The target is the ribonuclease P protein component of a Poribacteria bacterium: MQFQTLRRRWQFERVYKEGKKFWNEVFVIYVLPNGLNENRLGIAVTKKLGKAVKRNRVKRLIRESFRLLKDKLEEGYDIVVVGRAPAITMKCQQTQAAMLDLFKRARLLKEEPDDG

The starting binder is a nanobody: EVQLVESGGGVVQPGRSLRLSCAASGFTFSEYDMHWVRQAPGKGLEWIGNIDFFGDTAYNPSLKSLVTISRDDSTNTLYLQMNSLRAEDTAIYYCARGPGYFGDDDNIRYFFDSWGKGTLVTVSS

Predicted starting complex, target first:
């Protein structure tokens, strides 16, 4: 894995209870400072997205979108991404754009060097 | 503070329908996922289903054909419609506020940070 993951119940619970929530039609994200020098990704996909094949596709789209964006992100956050039904029929370019939108609204993007 | 008050319980005959309500106050209802959970006499808690803040639902597979969850954000009210009630549906029914969940579809665990007092439904012939 090119990034760390959240795998424990208490990690997800803390992010949900203490983190800030942002959403659009494709994803919900929860963001919590973690005090580390790295970002960690948690993925949540429910049965309401359909059968296991569809759910696994959404998980792959989330992981790939995050991988492509991770170097643009400020470090030190636990991030939980919840997939919504529209993601099932999207391609990586669409899910990457939707995830980027939420990272911008959450103020997780590094400042652009040429603006400053 | 956060309050959840269930109503609509009572004694009903098998095969009948019943709608439960949960009045919410003390928080921005439209921003939270909401759940229904029940506890039959002498048994543990059984998750019935949820409705997220977008209005999308998920149900316990064993109950999916028998229940419908809805919400009205303008009145801060969560609903549970139950059809074709059976004696095994006798339980205390709780509404709960849940910020999120953990796990895969086979191992999903929901987090609940606030609960109602419950409303008793008795299905008796």
């Amino acid at each position: 894995m090119q990034f760390q993951t959240l795998r424990r119940r208490w990690q997800f619970e803390r992010v949900y209870k203490e983190g800030k929530k942002f959403w659009n039609e494709v994803f919900v994200i929860y963001v919590l400072p973690n005090g580390l020098n790295e970002n960690r990704l948690g993925i949540a996909v429910t049965k309401k997205l359909g059968k296991a094949v569809k759910r696994n596709r959404v998980k792959r789209l989330i992981r790939e979108s995050f991988r492509l964006l991770k170097d643009k992100l400020e470090e030190g956050y636990d991030i939980v991404v919840v997939g919504r039904a529209p993601a099932i029929t999207m391609k990586c370019q669409q899910t990457q754009a939707a995830m980027l939108d939420l990272f911008k609204r959450a103020r997780l993007l590094k400042e652009e060097p040429d603006d400053g | 503070e956060v309050q959840l008050v269930e109503s609509g319980g009572g004694v009903v005959q098998p095969g009948r329908s019943l709608r439960l309500s949960c009045a919410a106050s003390g928080f921005t209802f439209s921003e939270y996922d909401m759940h229904w959970v029940r506890q039959a006499p002498g048994k543990g808690l059984e998750w019935i289903g949820n409705i997220d803040f977008f209005g999308d639902t998920a149900y316990n597979p064993s109950l999916k054909s028998l229940v419908t969850i809805s919400r009205d954000d303008s009145t801060n009210t969560l609903y549970l419609q139950m059809n074709s009630l059976r004696a095994e549906d006798t339980a205390i029914y709780y509404c709960a506020r849940g910020p999120g969940y953990f796990g895969d579809d086979d191992n999903i665990r929901y987090f609940f940070d606030s609960w109602g007092k419950g409303t008793l439904v008795t299905v008796s012939s």

The site combines aromatic and aliphatic patches with many basic side chains. The binder's CDR2 covers strand residues Trp23 and Val28 of the target, while CDR3 lies against the target helix bearing Arg9, Phe12 and Tyr16 and reaches target Ala44, Val82, Arg55 and Lys59. Numbering is sequential along each chain. Structures and outcomes alike are computed, and none is measured.

Changing Phe102 to Trp in CDR3 leaves predicted binding about the same. Both rings rest against target Arg8, Arg9 and Phe12, and Trp trades packing with Arg7 for a hydrogen bond to its backbone. The larger ring seems to fit without adding anything, and Phe stays.

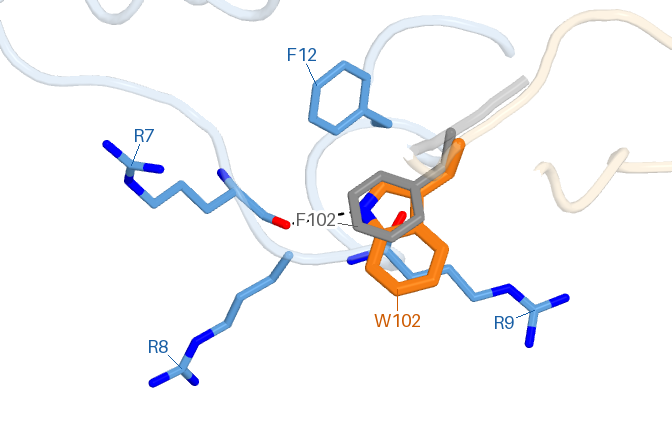
Phe102 to Trp, with the old side chain gray, the new one orange, and target Arg7, Arg8, Arg9 and Phe12 blue. Dashes in these pictures mark polar contacts in a single prediction; the text follows the consensus of the predictions, so the two can differ.

Gly103 to Glu in CDR3 outperforms the starting design in silico and is kept. Glycine has no steady contact, whereas Glu forms salt bridges with target Arg55 and Lys59, which binder Asp105 and Asp104 give up. Binder Asp106 also engages target Lys47 and Arg55, and binder Tyr101 gains a hydrogen bond to the backbone of target Thr46. Position 103 may simply present an acid better to this basic patch.

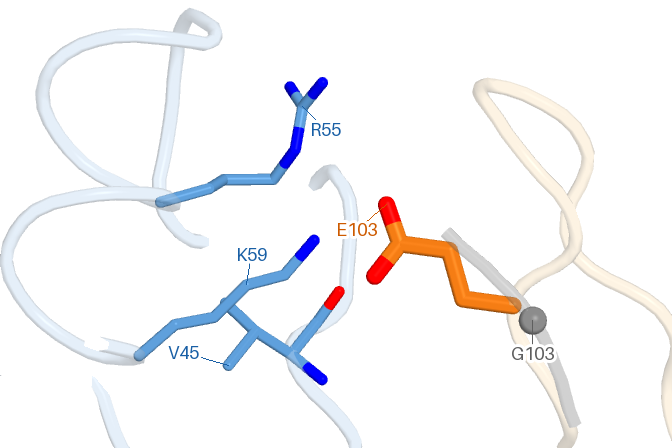
Gly103 to Glu, beside target Val45, Arg55 and Lys59.

With Phe111 to Thr in CDR3, the variant is predicted to bind far worse than the best design so far. Phe spans target Arg9, Phe12, Glu13 and Tyr16, and without it no reliable pose emerges. A small polar side chain probably cannot cover this helix face.

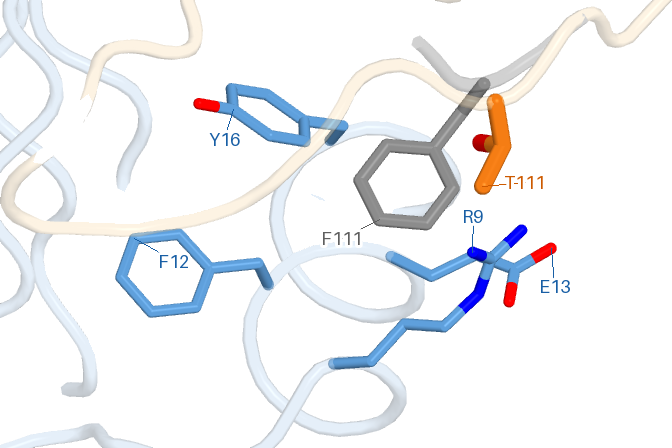
Phe111 to Thr, laid onto the earlier design's pose, with target Arg9, Phe12, Glu13 and Tyr16.

Asp56 to Lys in CDR2, combined with Phe102 to His, underperforms by a wide margin in silico. Beforehand, the Asp56 backbone hydrogen-bonds to target Lys48 and Phe102 lies along target Arg7 to Arg9 and Phe12; afterwards, the binder cannot be placed with confidence. Lys may be repelled by the basic surface, and His offers less hydrophobic area, but their effects cannot be separated.

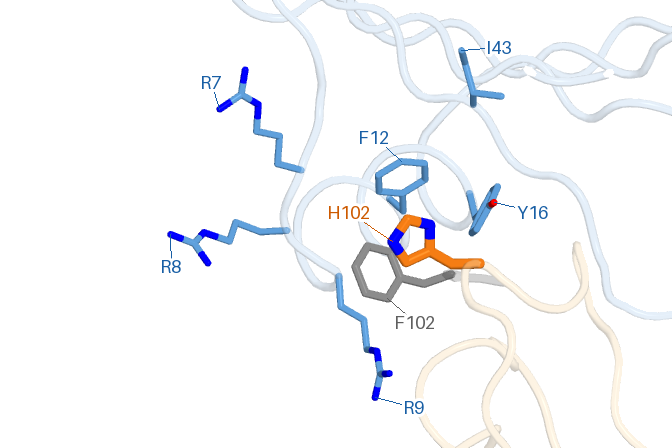
Phe102 to His, among target Arg7, Arg8, Arg9 and Phe12.

Ala58 to Asn in CDR2 with Arg109 to Ile in CDR3 is predicted to bind better, and both carry forward. Arg109 puts a positive charge near target Arg9, whereas Ile packs against that residue. Asn58 only grazes target Lys48, where Ala packs, and binder Asp52 loses its salt bridge to that lysine. Relief of repulsion is a plausible explanation, though neither change is tested alone.

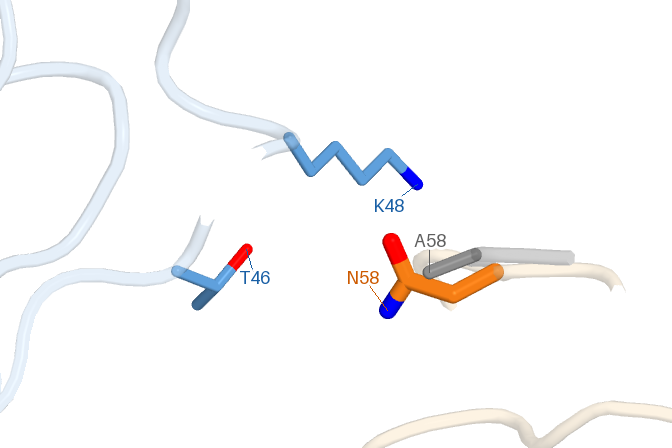
Ala58 to Asn, near target Thr46 and Lys48.

Pro99 to Leu and Tyr101 to Pro, both in CDR3, together outperform the best design so far in silico and are retained. Leu keeps the packing with target Tyr16 and Lys17 but loses a backbone hydrogen bond to Tyr30. Pro101 preserves the backbone bond to target Tyr16 and the packing with Ala44, Thr46 and Val82, while dropping the bond to Thr46. Elsewhere, binder Asn58 and Ile108 gain contacts with target Lys48 and Lys47, and binder Asp106 loses its salt bridge. This mixed exchange does not clearly explain the gain.

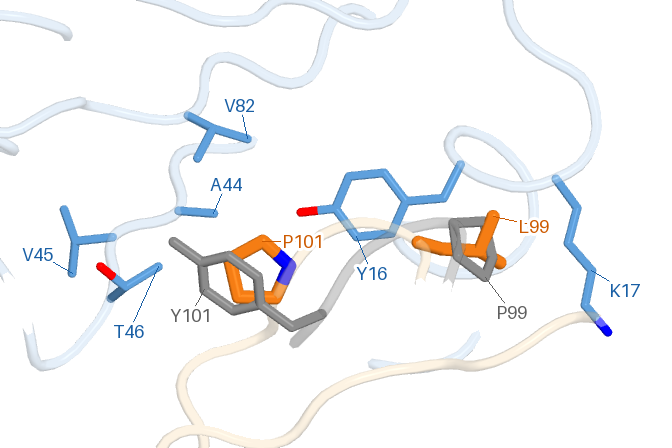
Pro99 to Leu and Tyr101 to Pro, with target Tyr16, Lys17, Ala44, Thr46 and Val82.

Phe54 to Asp in CDR2 worsens predicted binding. The ring sits against target Trp23, Val28 and Arg84, while Asp makes only a salt bridge with Arg84. Binder Asp52 and Asp56 also form bridges with target Lys48, yet the added charge pairs apparently fail to replace the hydrophobic cover.

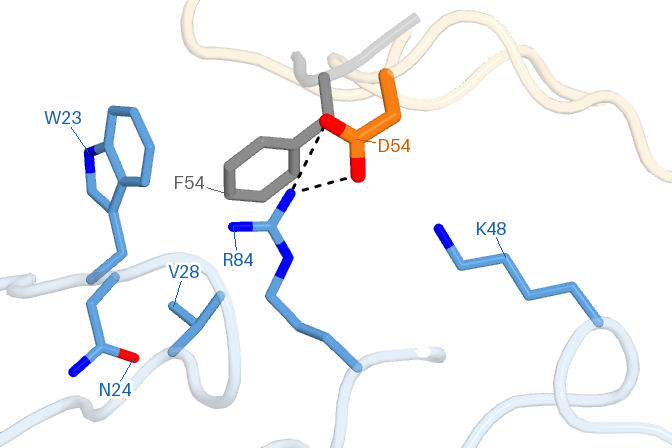
Phe54 to Asp, beside target Trp23, Val28, Lys48 and Arg84.

The CDR3 variant Gly100 to Thr underperforms heavily in silico. Glycine merely brushes target Tyr16 and Tyr30, but replacing it leaves no trustworthy pose. The loop may need glycine's backbone freedom, or may lack room for a side chain here.

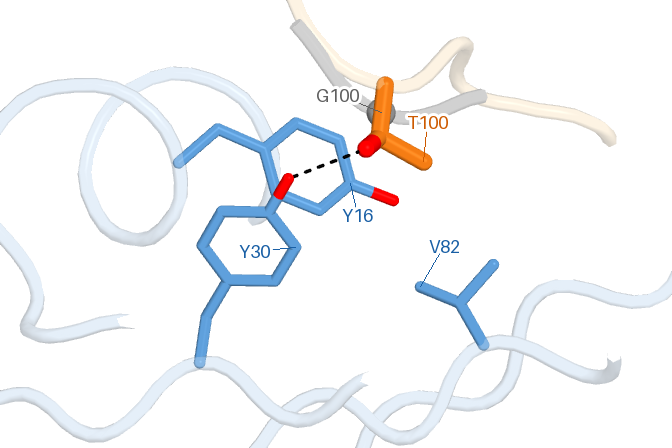
Gly100 to Thr, near target Tyr16, Tyr30 and Val82.

Pairing Tyr110 to Arg with Phe111 to Glu in CDR3 gives far worse predicted binding. Tyr110 hardly reaches target Thr46, whereas Phe111 covers target Arg9, Glu13 and Tyr16. The variant has no dependable pose. Losing the Phe ring could be enough, given the Thr result, although Arg110 may contribute.

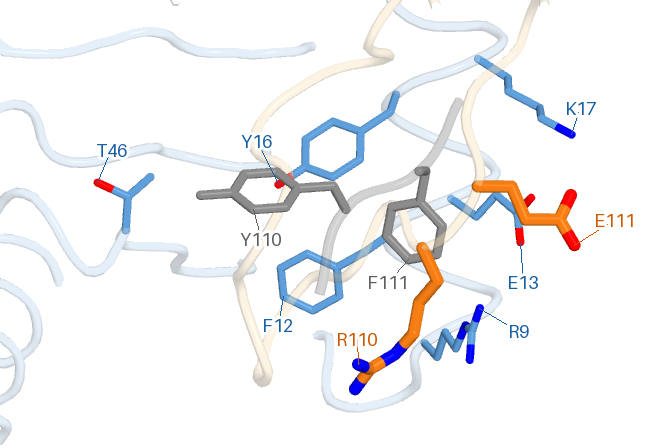
Tyr110 to Arg and Phe111 to Glu, laid onto the earlier design's pose, with target Arg9, Glu13, Tyr16 and Thr46.

Gly100 to Met with Pro101 to Trp is predicted to bind much worse. The glycine lies lightly against target Tyr16 and the proline fits against Ala44, Thr46 and Val82, but with two bulky replacements the binder's placement is uncertain. This agrees with a need for Gly100 and leaves the effect of Trp101 alone unknown.

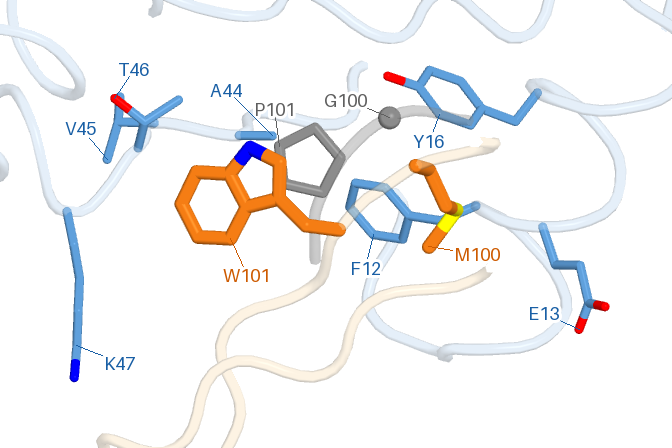
Gly100 to Met and Pro101 to Trp, among target Phe12, Tyr16, Ala44 and Thr46.

Leu99 to Tyr with Ile109 to Asp performs about level with the best design so far in silico, and neither is adopted. Tyr packs with target Tyr16 and Lys17 as Leu does, and Asp exchanges packing against target Arg9 for a salt bridge. Binder Glu31 and Phe102 lose packing with target Trp23 and Arg7, respectively. Both changes may be tolerated, or their effects may cancel.

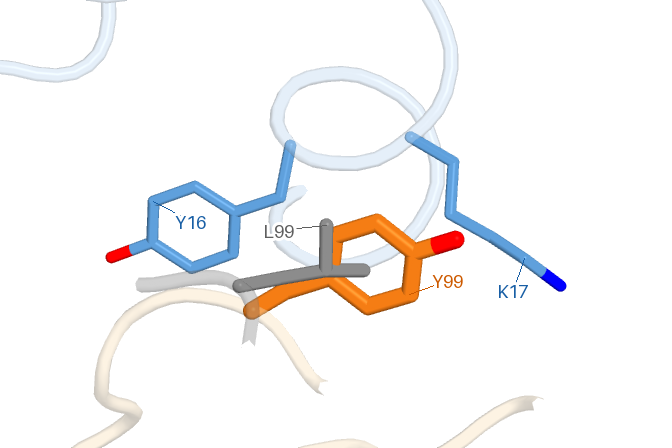
Leu99 to Tyr, beside target Tyr16 and Lys17.

In CDR2, Phe54 to Glu plus Asp56 to Trp underperforms in silico. Glu forms salt bridges with target Lys48 and Arg84, and Trp rests on Lys48 as Asp does. However, Phe54's packing with target Trp23 and Val28 disappears, and binder Phe53 also lets go of Trp23. As with Asp54, charge seems a poor substitute for the ring, though Trp56 may share responsibility.

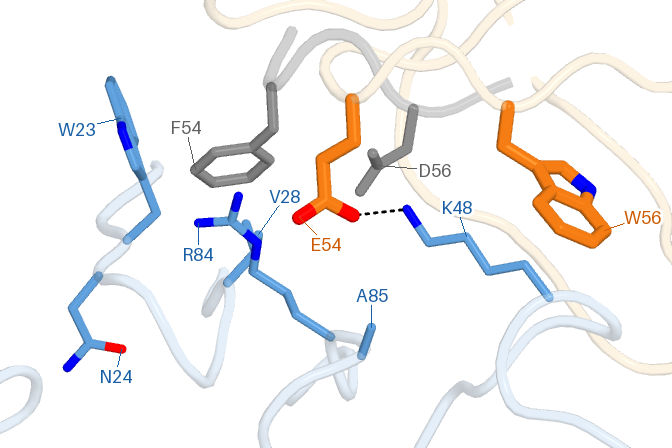
Phe54 to Glu and Asp56 to Trp, with target Trp23, Val28, Lys48 and Arg84.

Pro101 to Phe is predicted to bind better, giving a new best design so far. Phe retains the backbone hydrogen bond to target Tyr16 and the packing with Ala44, Thr46 and Val82, and adds Val45. Fuller coverage of this largely nonpolar patch probably outweighs the contacts that binder Asn58 and Ile108 lose with target Lys48 and Lys47.

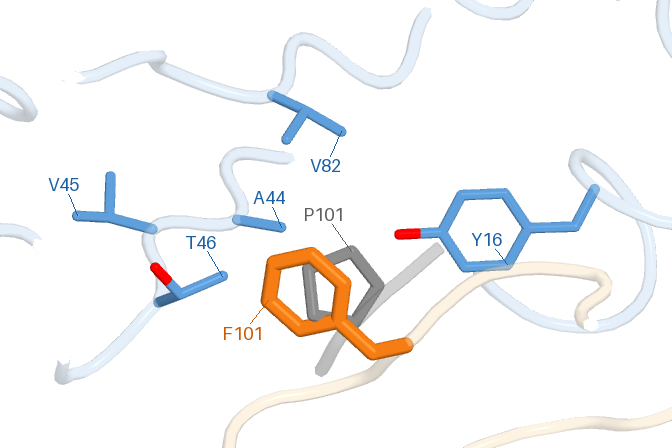
Pro101 to Phe, among target Tyr16, Ala44, Val45, Thr46 and Val82.

Changing Leu99 to Trp and Phe101 to Leu sharply worsens predicted binding. The old side chains meet target Tyr16 and Lys17 and the patch around Val82, while the variant finds no convincing pose. Trp may be too bulky, or Leu may fit poorly. Loss of aromaticity at 101 is not a sufficient explanation, since Pro is accepted there.

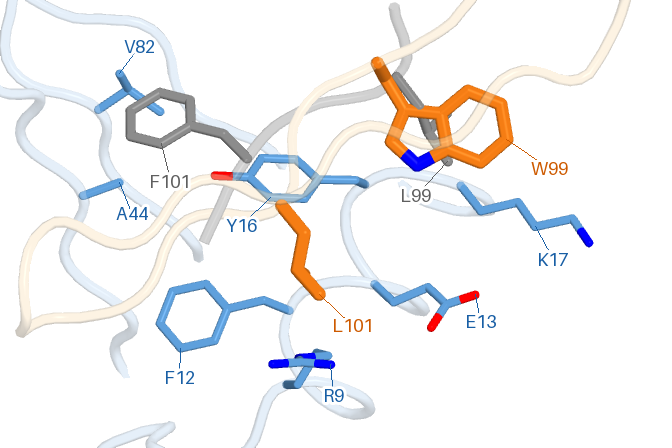
Leu99 to Trp and Phe101 to Leu, near target Tyr16, Lys17, Ala44 and Val82.

Gly100 to Phe greatly underperforms the best design so far in silico. Where glycine only skims target Tyr16, Phe presses against Glu13 and Tyr16, but the pose shifts. Binder Glu31, Phe102 and Asp106 lose contacts with target Trp23, Arg8 and Lys47, respectively, suggesting that a side chain here disturbs the wider interface.

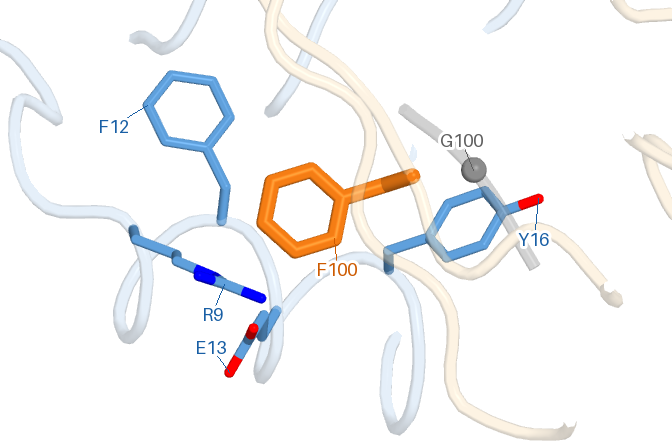
Gly100 to Phe, beside target Arg9, Phe12, Glu13 and Tyr16.

The best design overall carries Ala58 to Asn, Pro99 to Leu, Tyr101 to Phe, Gly103 to Glu and Arg109 to Ile. It has a confidently modelled interface and is predicted to bind far better than the start.

Its sequence is: EVQLVESGGGVVQPGRSLRLSCAASGFTFSEYDMHWVRQAPGKGLEWIGNIDFFGDTNYNPSLKSLVTISRDDSTNTLYLQMNSLRAEDTAIYYCARGLGFFEDDDNIIYFFDSWGKGTLVTVSS

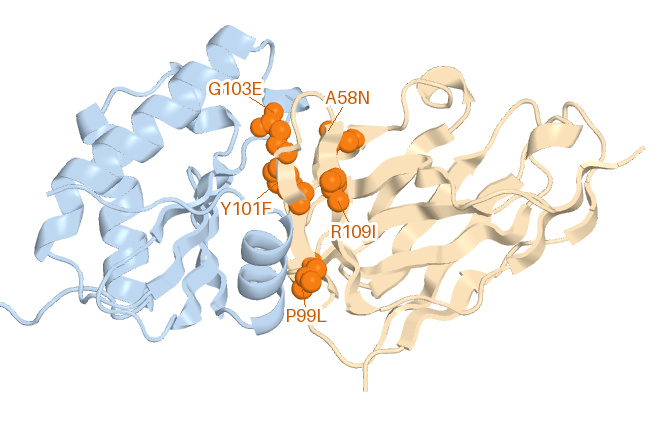
The final complex, with the target pale blue, the binder pale orange and side chains that differ from the start as orange spheres.

Against this target, the predictions favor aromatic packing supported by well-placed acids. Binder Phe53 and Phe54 cover target Trp23 and Val28, Phe101 fills the patch around target Val45 and Val82, and Phe111 lies across the target helix at Arg9, Glu13 and Tyr16. Binder position 102 accepts Phe or Trp against target Phe12, and Glu103 suits target Lys59. On the weaker evidence of paired changes, binder position 99 takes Leu or Tyr, and position 109 takes Ile or Asp in preference to Arg beside target Arg9. The predictions argue against replacing binder Gly100, removing the ring at 111, or trading the ring at 54 for an acid, even where that creates salt bridges.